The target is single-stranded DNA-binding protein from Clostridiaceae.

Target sequence: MNKVLLIGRLTKDCELKHVGEEGNPLLIFTLAVQRPFVNNNGEREADFVPVVYWRKSAETIAPYLTKGKLISISGRINIRSYNNSNGDRRYITQVVAEEIQFIDYAKAKDEAN

Starting minibinder sequence: QTEYERDAEFAQLRFDAGTLMDLLDDYPQYLAPGNLARYQKVAVRALEVADQKDVDGFEEAARNLSIAFKEFLEEVKENQ

Backbone model:
Amino acid sequence: MNKVLLIGRLTKDCELKHVGEEGNPLLIFTLAVQRPFVNNNGEREADFVPVVYWRKSAETIAPYLTKGKLISISGRINIRSYNNSNGDRRYITQVVAEEIQFIDYAKAKDEAN
Amino acid sequence: QTEYERDAEFAQLRFDAGTLMDLLDDYPQYLAPGNLARYQKVAVRALEVADQKDVDGFEEAARNLSIAFKEFLEEVKENQ
Repeated sequence: MNKVLLIGRLTKDCELKHVGEEGNPLLIFTLAVQRPFVNNNGEREADFVPVVYWRKSAETIAPYLTKGKLISISGRINIRSYNNSNGDRRYITQVVAEEIQFIDYAKAKDEAN
Repeated sequence: QTEYERDAEFAQLRFDAGTLMDLLDDYPQYLAPGNLARYQKVAVRALEVADQKDVDGFEEAARNLSIAFKEFLEEVKENQ
């Protein structure tokens, strides 16, 4: 079983890229997820989680994935290895999002007159 | 604030480089000879800069990665 559940805020606007002849959309963004504790300076630090999203809806939702947006993600961990210039094996972890949900604390849509 | 923003920029650099590495594994058949290794070298350098939080190397690594990423995407599109 490989399942990840995250809630966090985008650190900057997402990147939308298109891959291959058909131009398949790929969303790339970093999610800031607050740690459950306060550091020695009285500050709550965040973990910076890399997220990619390959679904067809990526094109549709990209305009809403902006800096500071609060979202929830369900997905899976993907781990890649590579060898650095010294020949040491290194690892890269990212989350492949399967579902993205916007967390809306305000009823701004009621103001659309 | 600046430390938080700087950490986020290094995290983004690392993630973009890792994403390019994944795509290079998926689409190597569309690349001209030698381009796979060239793109990998740029991505690995960006990963090293991000891992070391190398403030002095950040802008050059990010620029080189952005260029390599764009070139890769265009090469795959043209040759697929």

All structures and effects on binding described here come from computation rather than measurement.

The L23M mutation is predicted to destabilize the complex with the target. In the starting binder, Leu23 of helix 1 rests against the target's Val19 and Trp54, whereas the methionine cannot be placed reliably. A longer, more flexible side chain may fit this hydrophobic patch less well. The starting sequence remains the working design.

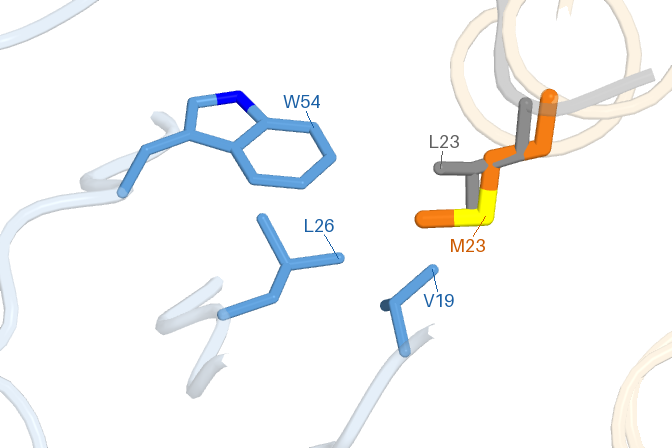
L23M is shown with the old side chain in gray, the new one in orange, and target residues Val19, Leu26 and Trp54 in blue. Only one of the repeated predictions is pictured each time, with dashes for its possible hydrogen bonds; the discussion ignores those that don't recur across predictions.

According to the model, V76Y likely diminishes binding. Val76, in helix 3 of the binder, only grazes the target's Gly20, and no dependable arrangement emerges for the tyrosine. There may be too little room for a ring beside this target loop, and valine is kept.

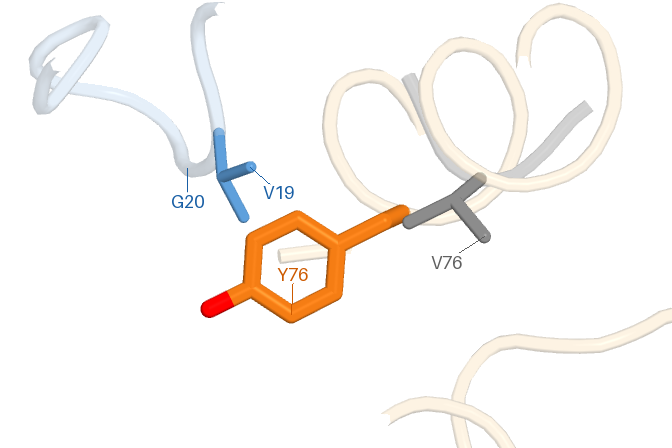
V76Y is shown beside target residues Val19 and Gly20.

With Q80F, the binder is expected to end up binding worse. Its C-terminal Gln80 lies against the target's Gly20 and Glu21 and hydrogen-bonds to the backbone of the latter. The mutant's geometry is uncertain, but a phenylalanine side chain cannot make that bond, which may account for the loss. Glutamine stays.

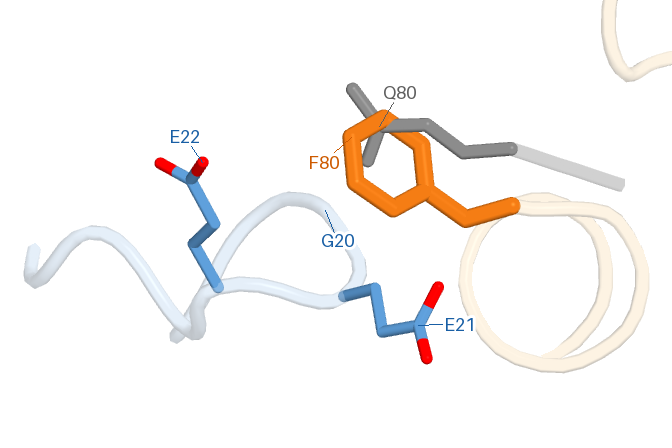
Q80F appears with target residues Gly20, Glu21 and Glu22.

Set against the working design, the L73F mutant is a weaker predicted binder. Leu73, in helix 3, packs against Lys17 and Val19 on a target strand. Phenylalanine is also hydrophobic, so its bulk or flat shape is the more plausible difficulty, although its placement is too doubtful to confirm this. The mutation is dropped.

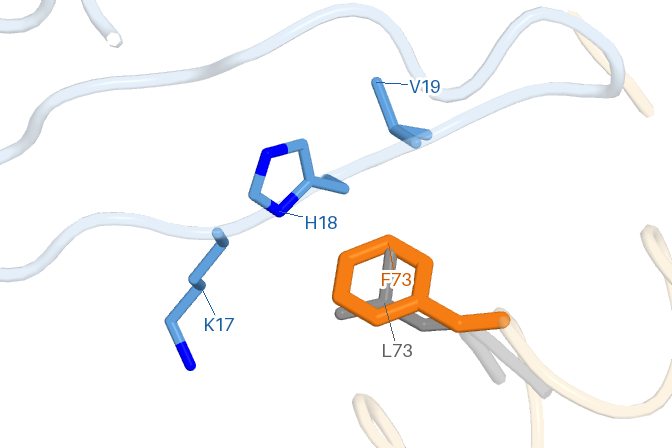
L73F is drawn with target residues Lys17, His18 and Val19.

For G18Y, the computed verdict is that binding holds steady. Gly18 in helix 1 scarcely reaches the target's Arg80 and Ile92, while tyrosine packs against both and against Gln94. The binder's Met21 meanwhile shifts from the target's Arg80 to its Tyr82. The added packing brings no evident benefit, for reasons the contacts do not reveal, and glycine is retained.

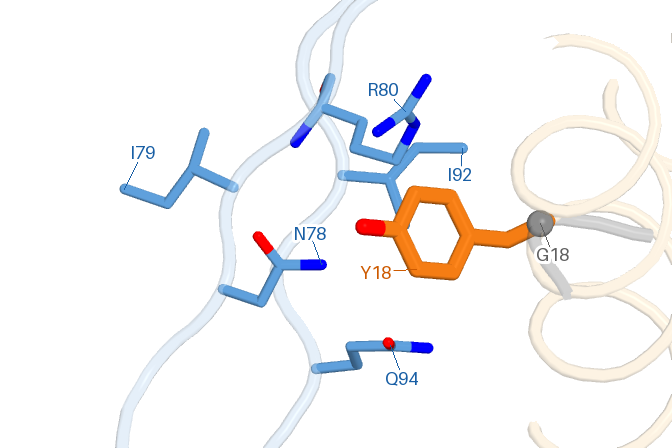
G18Y is shown among target residues Asn78, Ile79, Arg80, Ile92 and Gln94.

Relative to the working design, L73N is predicted to make a poorer binder. The model finds no trustworthy position for the asparagine. A polar amide is probably an inadequate substitute for leucine against the target's Val19 and the hydrocarbon stem of its Lys17, and the mutant is set aside.

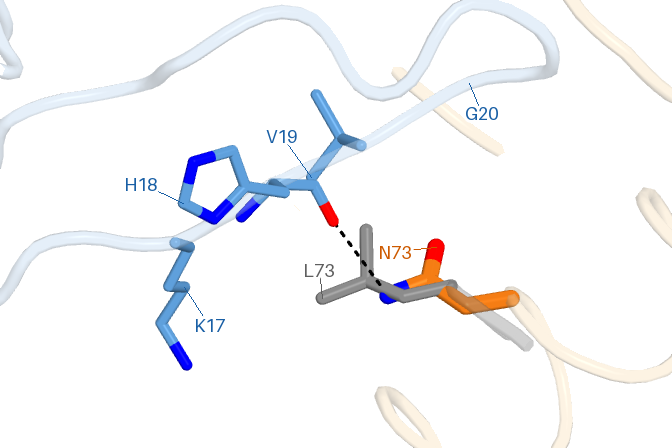
L73N appears beside target residues Lys17, His18, Val19 and Gly20.

The L73T mutation destabilizes the modelled complex. Threonine is shorter and more polar than leucine, and its branching next to the backbone is less favorable in a helix. Any of these features could weaken packing on the target's Lys17 and Val19, but the mutant's contacts are unresolved. The binder keeps Leu73.

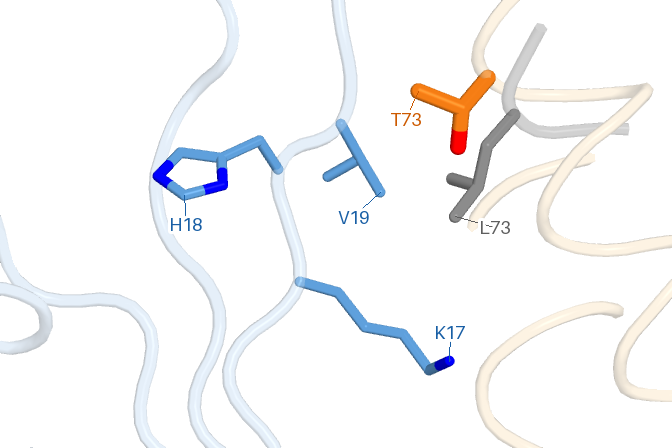
L73T is shown with target residues Lys17, His18 and Val19.

The model indicates that R14Y likely enhances binding. Arg14 in helix 1 hydrogen-bonds to the backbone of the target's Tyr91, and tyrosine preserves that bond while also packing against the neighboring Ile92. Elsewhere, the binder's Asp22 gains a hydrogen bond to target Gln94, its Leu23 loses contact with target Val19, and its Asp51 loses a hydrogen bond to target Tyr82. The advantage plausibly comes from covering hydrophobic surface without giving up the backbone bond. R14Y is carried into the working design.

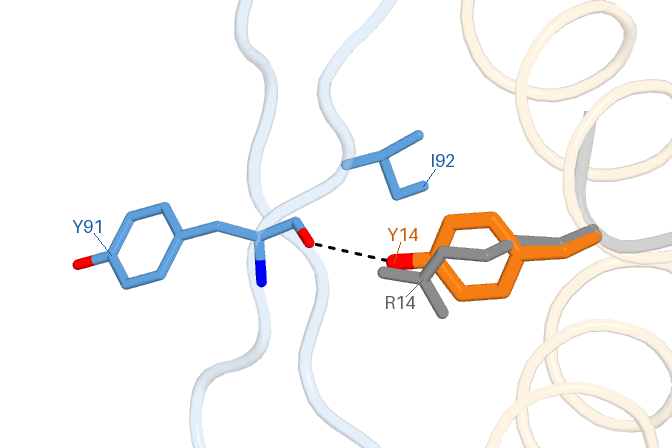
R14Y is drawn beside target residues Tyr91 and Ile92.

With K77I, the binder ends up binding far worse in the prediction. Lys77 in helix 3 lies against the target's Gly20, whereas the isoleucine has no well-defined placement. A branched, wholly nonpolar side chain may be ill suited to the edge of this loop, though the original contact hardly explains so large a loss. Lysine is kept.

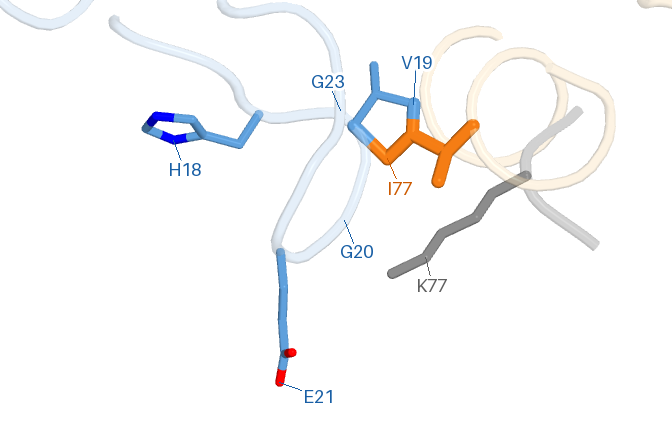
K77I appears with target residues His18, Val19, Gly20, Glu21 and Gly23.

The D7A mutant is computed to be equivalent to the working design as a binder. Both aspartate and alanine at this helix 1 position touch the target's Phe48, which suggests that the carboxylate adds little to the contact with the ring. The mutation is not adopted.

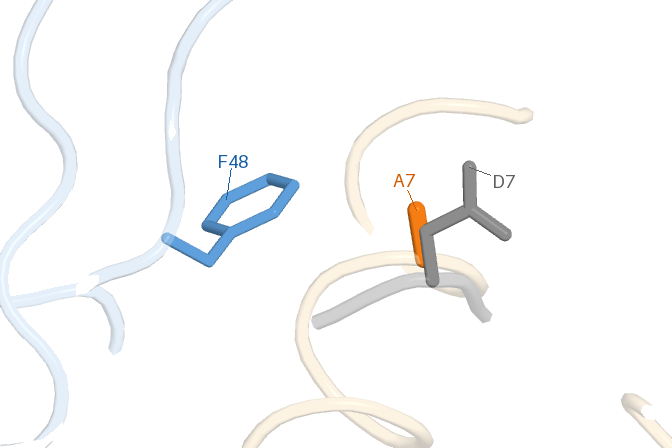
D7A is shown next to target residue Phe48.

The predicted verdict on D22F is improved binding. Asp22 in helix 1 packs against the target's Arg80, forms a salt bridge with it, and hydrogen-bonds to its Gln94. Phenylalanine gives up those polar bonds and lies across the target's Asn78, Ile79, Arg80, Ile92 and Gln94. The binder's Met21 and Leu23 also gain contacts with target Ile92 and Leu26, respectively, while its Ala8 parts from target Thr11. Broad packing on these strands appears to be worth more than the charge pair, and D22F joins R14Y in the working design.

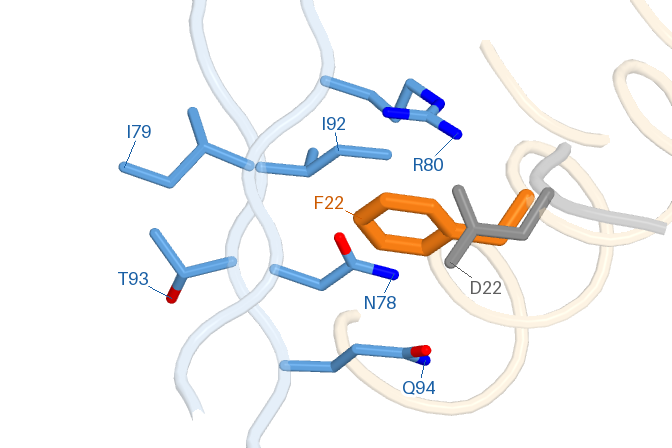
D22F is drawn among target residues Asn78, Ile79, Arg80, Ile92, Thr93 and Gln94.

Against this working design, K77S is predicted to leave binding essentially unchanged. Serine maintains the lysine's contact with the target's Gly20 and adds a hydrogen bond to its backbone. Taken with K77I, this suggests that the position needs neither length nor positive charge but may prefer a polar residue. The binder retains Lys77.

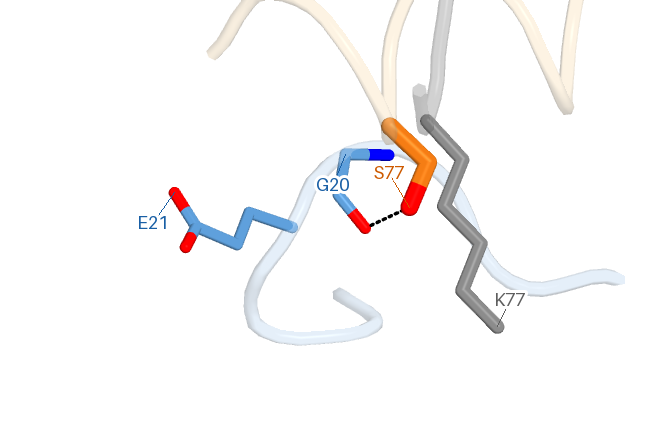
K77S appears beside target residues Gly20 and Glu21.

The L73P mutation is expected to destabilize the complex severely. No reliable bound structure is obtained, but proline lacks the backbone amide hydrogen that a helix relies on. It may therefore distort helix 3 as well as remove the leucine's packing on the target's Lys17 and Val19. Leucine again stays.

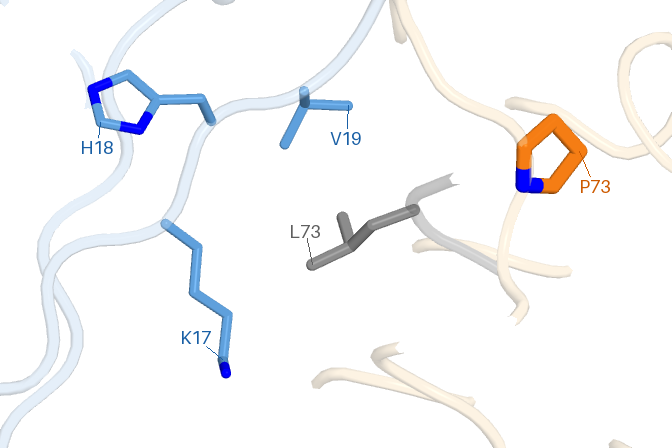
The L73P mutant is laid onto the working design's pose, with target residues Lys17, His18 and Val19.

By the model's account, F15Y likely has little effect on binding. Phe15 in helix 1 contacts the target's Ile28, Phe29, Pro50, Val51 and Val52. Tyrosine instead rests on the target's Thr30 and Pro50 and hydrogen-bonds to the backbone of its Phe48. The new bond may roughly offset the lost hydrophobic contact, and the working design is unaltered.

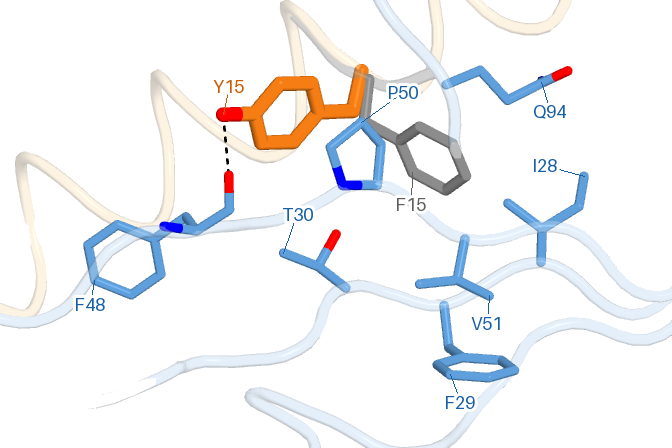
F15Y is shown with target residues Ile28, Phe29, Thr30, Phe48, Pro50, Val51 and Gln94.

As for F15T, the binder is predicted to end up binding far better. Threonine surrenders most of the phenylalanine's packing but stays against the target's Pro50 and forms a hydrogen bond to its Thr30. Earlier in helix 1, the binder's Asp7 picks up contact with target Phe48, its Ala8 returns to target Thr11, and its Glu9 forms a salt bridge with target Lys12. Since tyrosine also offers a hydroxyl without a comparable gain, the smaller size may be what matters, allowing the helix to seat more favorably. F15T is carried forward.

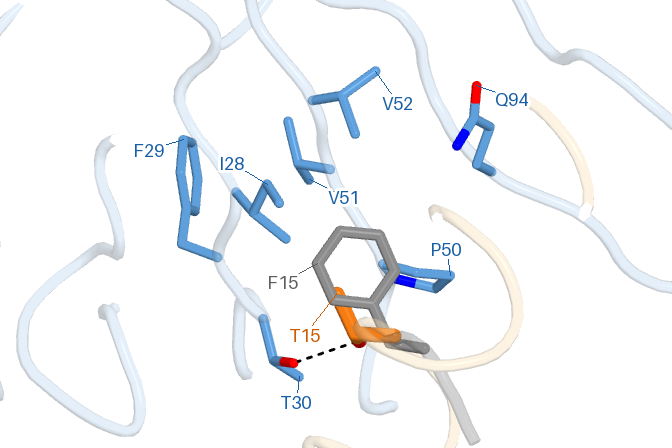
F15T is drawn with target residues Ile28, Phe29, Thr30, Pro50, Val51, Val52 and Gln94.

Compared with the updated working design, the L23V mutant is modelled as an equivalent binder. Leu23 now touches the target's Leu26 and Trp54, and the shorter valine keeps only the tryptophan contact. Given the earlier result with methionine, a compact, branched hydrophobic residue seems sufficient here. Leucine is retained.

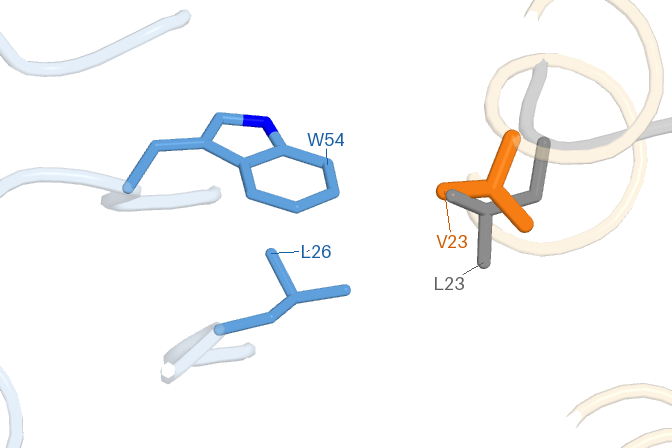
L23V appears beside target residues Leu26 and Trp54.

For E48L, the computed verdict is steady binding. Glu48 in helix 2 lies against the target's Asn84 and hydrogen-bonds to both the backbone and the side chain of its Ser85, whereas leucine makes no persistent contact with the target. These bonds may contribute little because water competes for the same groups. The mutation is not taken up.

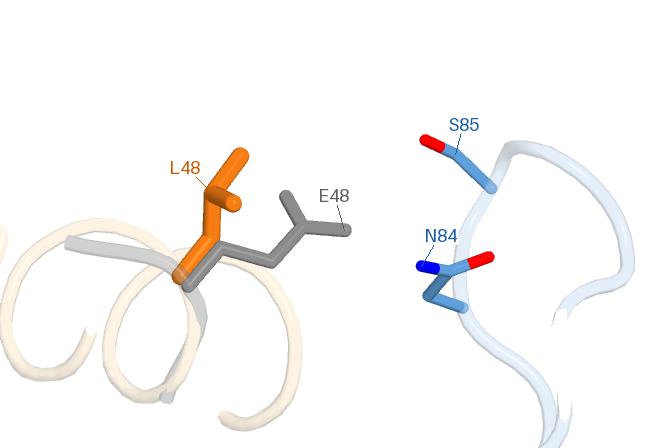
E48L is shown with target residues Asn84 and Ser85.

The best design overall combines R14Y, F15T and D22F, and it is predicted to bind far better than the starting sequence.

Final minibinder sequence: QTEYERDAEFAQLYTDAGTLMFLLDDYPQYLAPGNLARYQKVAVRALEVADQKDVDGFEEAARNLSIAFKEFLEEVKENQ

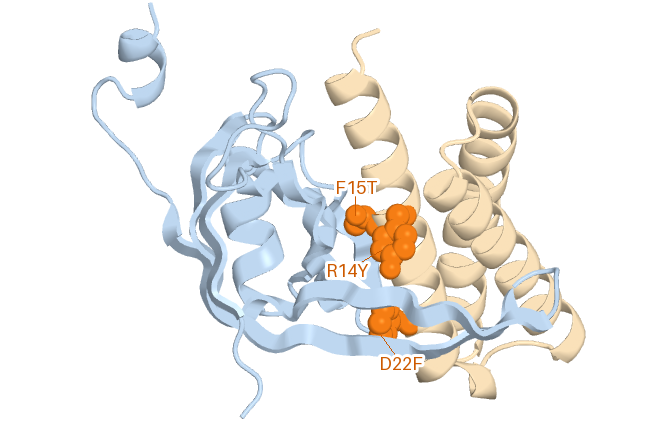
The whole final complex is shown with the target in pale blue, the binder in pale orange, and the side chains that differ from the start as orange spheres.

The predictions favor a binder that lays helix 1 across the target's strands, with side chains sized to each site. At binder position 14, they favor a tyrosine that both packs and hydrogen-bonds, meeting the target's Pro50, Ile92 and Thr93 backbone in the final complex. At position 22, they prefer an aromatic ring spread over the target surface around Arg80 and Ile92 to a salt-bridging aspartate. At position 15, a small threonine that hydrogen-bonds to the target's Thr30 fares much better than the aromatic residues tried.

Beyond these sites, the predictions favor leucine at binder position 73, against the target's Lys17 and Val19, and leucine or valine at position 23, against its Trp54. Polar residues suit binder positions 77 and 80, beside the target's Gly20 and Glu21 loop. The changes to avoid lie mostly in this C-terminal region: aromatic rings at 73, 76 or 80, short polar residues at 73, and above all proline at 73 or isoleucine at 77. Methionine at 23 is also disfavored. Binder positions 7, 18 and 48 tolerate the substitutions tried, so a contact gained or lost is not by itself a reliable guide to predicted binding.